# A minibinder against a PemK/MazF family toxin

A phenylalanine sits in a loop near the N-terminus of the target, a bacterial PemK/MazF family toxin from a type II toxin-antitoxin system. Its aromatic ring shares the binding site with a β-strand and several lysines and arginines.

Target sequence: MPLKFQPKAGSVVICDFHGFVAPEMVKKRPVVVIAKHKHNSGLVTVVPLSTTHPNPVASYHHKLKENPLPDKPKDLVTWAKCDMVVTVSLARLDRYKVAKREYVVPSIPAEELEAIRHCVGIALHIDKNTPSER

Starting binder, 82 residues: GKKYLIAIYEKVSEKDAEEIIKRAKELGLKAYVEENVEYNYGKGEIGDVVVIEATENQEKAKRKVVKFIKDLEYDVYIFEEN

Folding the sequences together gives this model.
């Protein structure tokens, strides 16, 4: 069921990447919203999260301080794959259900959101010459 | 510390909204109606949203108000704020 609200930057939601083509993300994944779309409230820009250890770890990978999901251990090592940044429709986004009639929208700390945005800039080769989006 | 927003993104009767806000305030939580909120994206609904704020130190009160809302058969959303 699609979200009933536009998620704010820093929110963690579930994104269904159905119809994408490998090696793109192709399954349901948690994502961090890194930007709302200013002029189209049906769009958001997201970065997927993964517990798979990158090999090698690249400059565009950001290791979260803790796993943000409500049903996962906080110390579960989790990476933001900032090279996989993408703008998606809200129709791909889903709520995180924790119980009957109860849904949670986790949020990462502001400093981690800024670190993820910085790592997106690294992936796009603009980290030194263009300020991060705010 | 962390704050939580507890919200109902569907139509709530005036009676239910009053009772939810009253219950939340009795538990020491800040509660209000946010007017003219767009929700149900894709369906274009605009309406008033009941919002309750809780800090991480108010977990027991938060759980009680969430249960009260669910007992009224509304879906509840819990947003973390940092």

All structures and binding outcomes here are computational estimates, with no measurement behind them.

In the starting model, binder V76, I78 and E80 in strand 4 pair their backbone with target R101, Y103 and V105. Binder Y9, Y77 and F79 gather around the phenylalanine, target F5. Each mutant is made from the current lead, the best design so far, and compared with it.

## Strand 3 and helix 2

T55D, in binder strand 3, leaves predicted affinity about the same. Neither threonine nor aspartate keeps up any contact with the target, so the added negative charge probably has no partner to act on. The starting design remains the current lead.

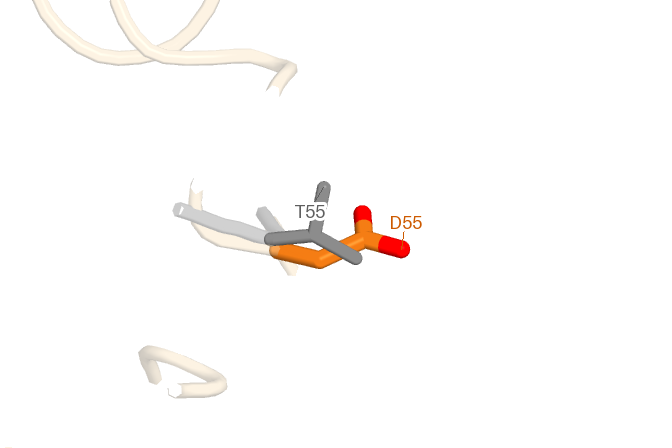
T55D, with the old side chain in gray and the new one in orange; target residues, blue in the close-ups, are too distant to appear here. Here and below, any dashes link polar atoms that lie close in one sampled model; a bond that most other predictions lack is treated as absent in the text.

With R63H, in helix 2, predicted affinity is again essentially unchanged. The arginine forms a salt bridge with target E102, whereas the histidine has no stable contact, and binder N82 also leaves target I108. The bridge appears dispensable, perhaps because binder K70 also pairs with E102. The mutation is not kept.

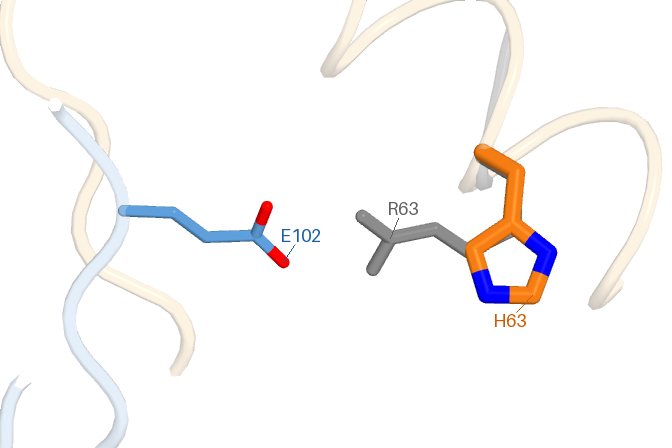
R63H beside target E102.

## Strand 4 and the residues around target F5

The double mutant Y9F+F79Q has much lower predicted affinity. In the current lead, the loop residue Y9 rests against target F5, and F79 in strand 4 touches target F5 and V105. With the hydroxyl gone from one and the ring from the other, the binder cannot be placed reliably on the target. This mutant does not separate the effects of its mutations, and the pair is set aside.

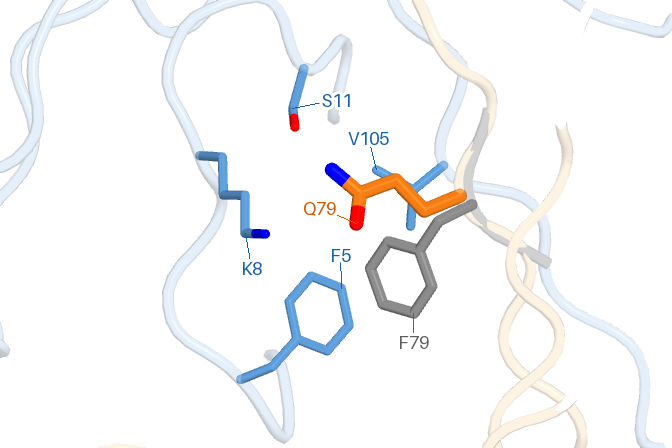
F79Q laid onto the earlier design's pose, with target F5, K8, S11 and V105.

Y77V, in strand 4, raises predicted affinity. The tyrosine lies against target F5, R95 and Y103 and hydrogen-bonds to R95. Valine keeps contact with F5 and R95 but gives up the hydrogen bond, and binder N82 loses target I108. These losses do not explain the gain. A small β-branched side chain may suit the strand better or ease crowding among the nearby rings. This mutant becomes the current lead.

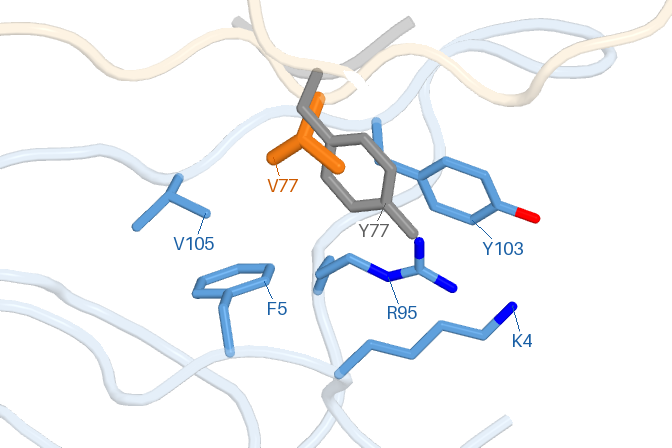
Y77V among target K4, F5, R95, Y103 and V105.

Next door, V76W lowers predicted affinity sharply. The valine's backbone hydrogen-bonds to target R101 and Y103, while the tryptophan mutant yields no trustworthy model of the complex. Although those bonds belong to the main chain, a bulky indole could keep the strand from lying where they can form. V76 stays.

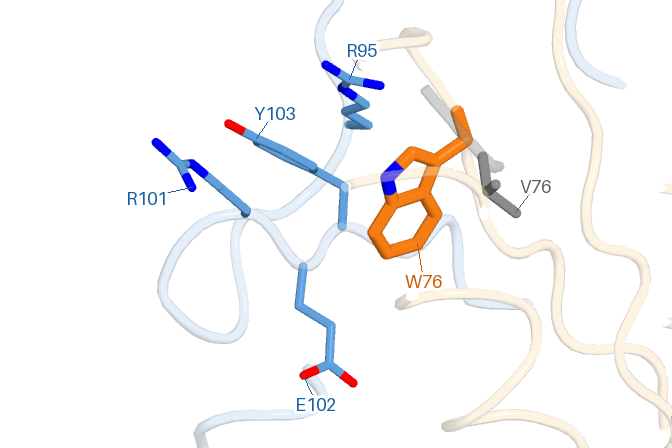
V76W with target R95, R101, E102 and Y103.

Predicted affinity is higher for Y9F alone, made on the V77 background. The ring still meets target F5 and now also lies against target R95. The binder shifts: its Y32 gains a hydrogen bond to target K4, its V37 reaches target F5, and its Y41 reaches target P7. In exchange, binder N40 and Y41 lose their contacts with K4, and V77 leaves F5. Removing the hydroxyl plausibly lets the ring settle into a less polar setting. The current lead now carries Y9F+Y77V.

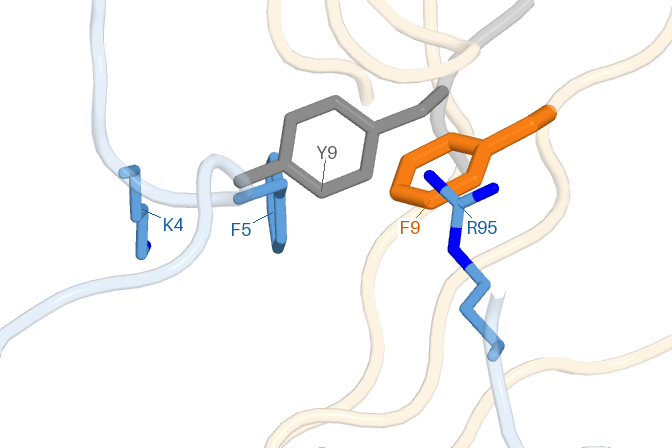
Y9F next to target K4, F5 and R95.

## Strand 2, its adjoining loop and the end of strand 4

E38Q, in the loop after strand 2, gives lower predicted affinity. The glutamate only grazes target Q6, and the glutamine has no lasting contact. The binder moves, and despite new contacts for its Y41 and N82, it loses those of F9 with target R95, Y32 with target K4 and V37 with target F5. The charge may help position the loop near this basic surface, and E38 is retained.

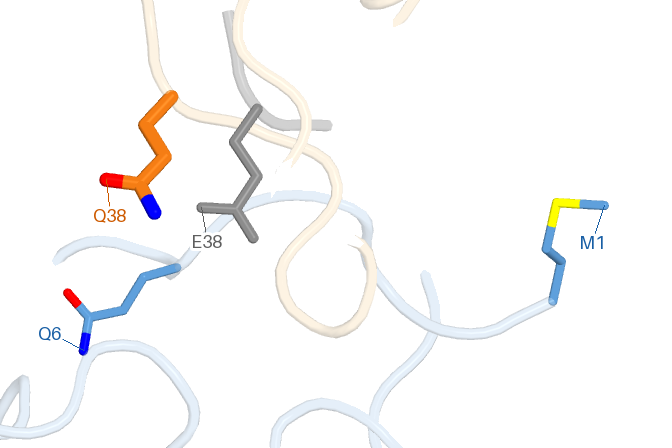
E38Q with target M1 and Q6.

For E80V, near the end of strand 4, predicted affinity is far lower. The glutamate pairs its backbone with target V105, lies against P106 and hydrogen-bonds to the backbone of S107. No dependable binding arrangement emerges for the mutant, which is dropped. Valine generally suits strands, but its side chain cannot hydrogen-bond, so the polar link to S107 may be what is missed.

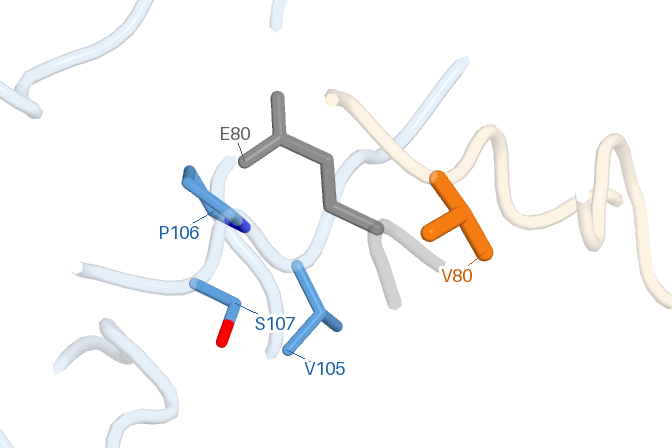
E80V laid onto the earlier design's pose, alongside target V105, P106 and S107.

Back in the loop, N36A lowers predicted affinity. The asparagine has no persistent target contact, while the alanine touches target F5. That new contact comes with a shift that separates binder F9, Y32 and V37 from target R95, K4 and F5, respectively. Asparagine may support the loop's shape, and a local hydrophobic contact seems not to repay the wider disruption. N36 is kept.

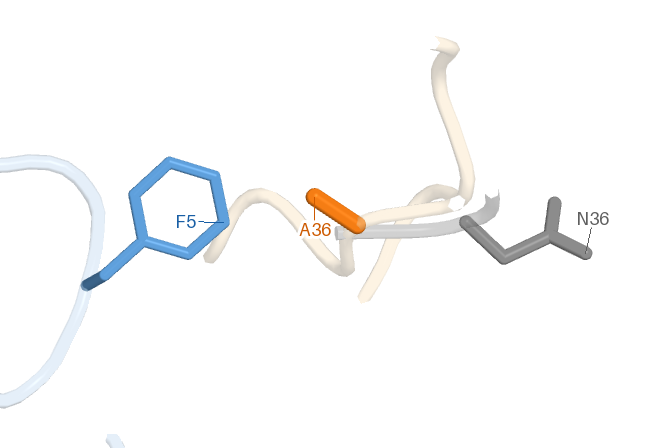
N36A near target F5, with the old binder laid onto the new pose.

Predicted affinity also falls with E34D, in strand 2. The glutamate reaches target F5, but aspartate, one methylene shorter, holds no contact with the target. The same contacts of binder F9, Y32 and V37 disappear. Since the charge is preserved, side-chain reach is a likely cause. The current lead is unchanged.

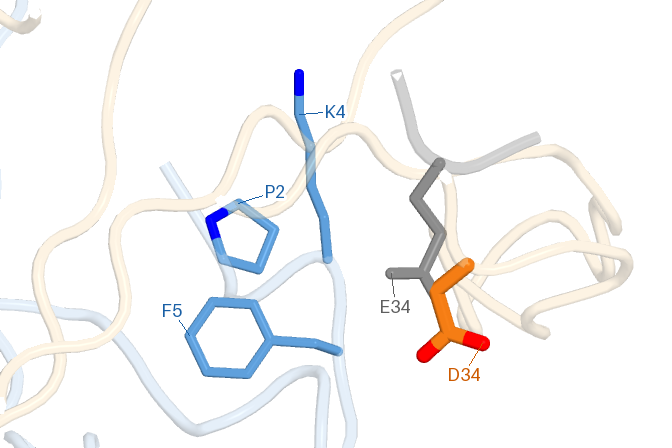
E34D with target P2, K4 and F5.

The loop mutant Y39N has lower predicted affinity and is set aside. The tyrosine only brushes target R95, and the asparagine makes similarly faint contact with target K4 and F5. The binder shifts, again losing those F9, Y32 and V37 contacts. This recurring pattern suggests that residues with little direct contact help set how this whole face meets the target.

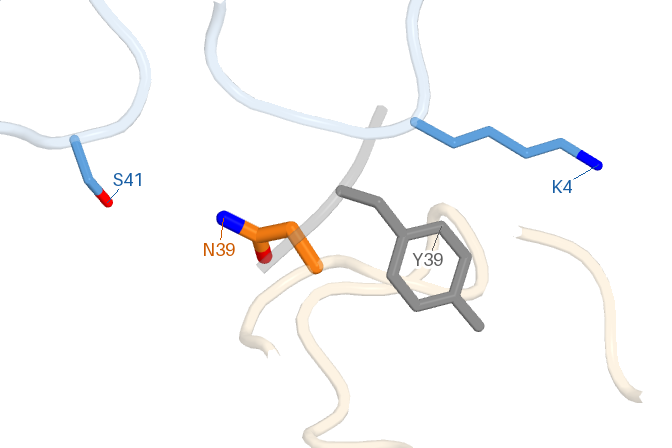
Y39N with target K4 and S41, the old binder laid onto the new pose.

## Around target K4, R101 and E102

E10Q+F79Q raises predicted affinity. Binder position 10, in a loop, has no stable target contact with either side chain. Q79 still lies against target F5 and V105, as the phenylalanine does, and adds a hydrogen bond to the backbone of target K4. Binder E34 gains contact with target P2 and binder Y41 hydrogen-bonds to target R95, while V77 leaves target Y103. The contacts point toward Q79, but neither mutation is tested alone. Both enter the current lead.

F9 and Q79 are now present together, although that pair sharply lowers predicted affinity in the starting design. The backgrounds differ by Y77V and E10Q, so the pair's effect appears to depend on one or both.

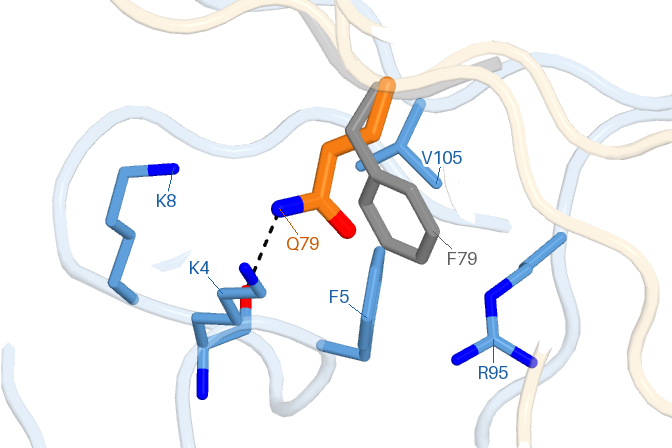
F79Q among target K4, F5, K8, R95 and V105.

R63K makes no appreciable difference to predicted affinity. Lysine keeps the positive charge in helix 2, yet it neither holds the salt bridge to target E102 nor finds another steady partner. As with histidine, losing the bridge seems to cost little. R63 remains.

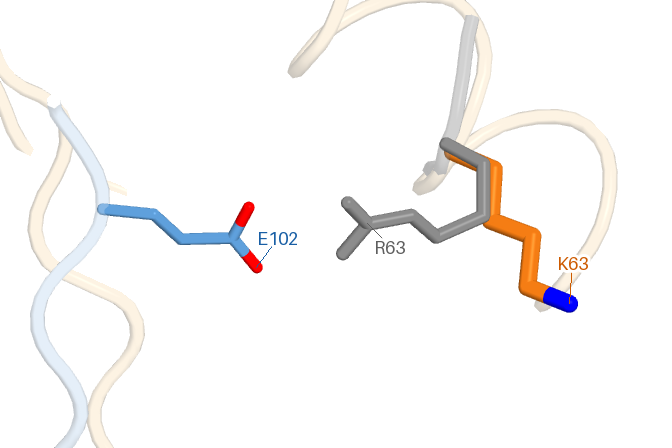
R63K beside target E102.

With E34Q, predicted affinity is much lower. In the current lead, the glutamate lies against target P2 and K4 and forms a salt bridge with K4. Glutamine, similar in length but neutral, only skims target K4 and F5. The hydrogen bonds from binder Y41 to target R95 and from binder Q79 to the K4 backbone also go. Together with E34D, this suggests that the position needs both charge and length, and the glutamate stays.

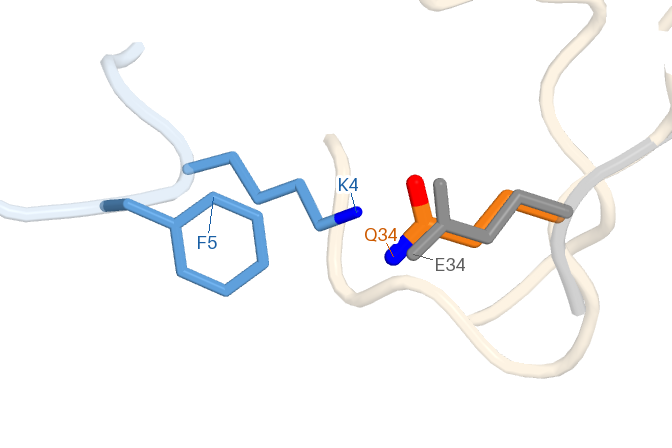
E34Q with target K4 and F5, the old binder laid onto the new pose.

R63Y+E73D leaves predicted affinity about level. The tyrosine gives up the salt bridge to target E102 and makes no lasting contact. In the loop before strand 4, D73 keeps the backbone hydrogen bond to target R101 and adds a salt bridge with it, while binder K70 loses its hydrogen bond to the backbone of target K100. The gains and losses may cancel, or each may be small. Neither mutation is carried forward.

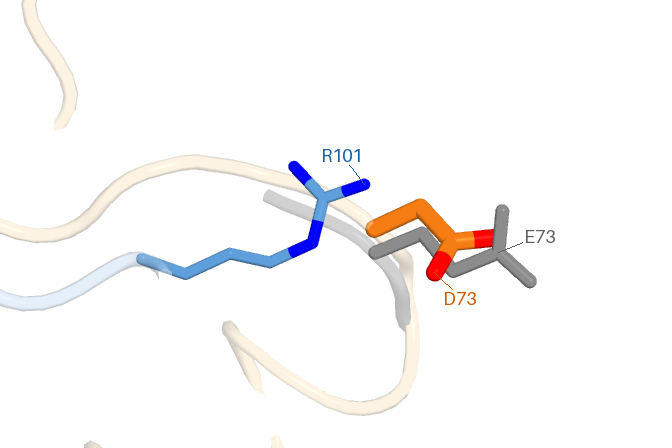
E73D beside target R101.

L5D, in strand 1, sends predicted affinity far lower. The leucine nestles against target K4 and F5, whereas the aspartate mutant has no reliable placement on the target. Even with a lysine nearby, a carboxylate is probably costly to strip of water beside the F5 ring, and it may also destabilize the binder's own sheet. L5 is retained.

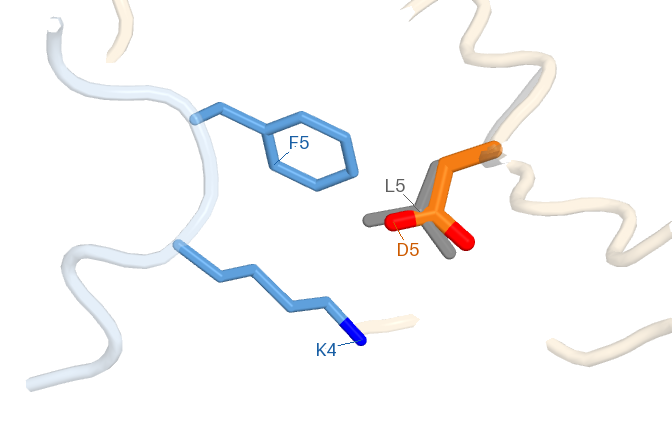
L5D laid onto the earlier design's pose, with target K4 and F5.

## The whole interface

The best design carries Y9F+E10Q+Y77V+F79Q. Its predicted affinity is much higher than that of the starting binder, and its interface is modelled with confidence.

Final binder: GKKYLIAIFQKVSEKDAEEIIKRAKELGLKAYVEENVEYNYGKGEIGDVVVIEATENQEKAKRKVVKFIKDLEYDVVIQEEN

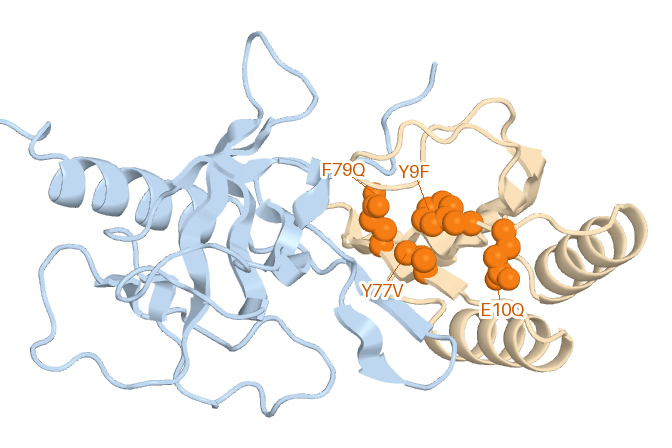
The final complex, with the target in pale blue, the binder in pale orange and the side chains changed by Y9F+E10Q+Y77V+F79Q as orange spheres.

The predictions favor a binder strand that pairs with target R101, Y103 and V105 through the backbone of positions 76, 78 and 80. Along it, they prefer compact valines at 76 and 77 and a glutamate at 80 that reaches the backbone of target S107. Glutamine at 79, in the company of V77 and Q10, combines packing with a hydrogen bond to the backbone of target K4.

Around target F5, the favored binder surface is nonpolar, made of L5, A7, F9, V37 and V51. Beside it, target K4 is best served by a full-length, charged glutamate at binder position 34 and also hydrogen-bonds with binder Y32. The adjoining binder loop fares best with N36, E38 and Y39 intact, and it lays Y41 against a patch that includes target P7, L90 and R95.

The changes to avoid, by these predictions, are tryptophan's bulk at binder position 76, valine at 80, an acid at 5, and a shorter or neutral side chain at 34. Positions 55 and 63 tolerate the substitutions tried, with no predicted gain in affinity.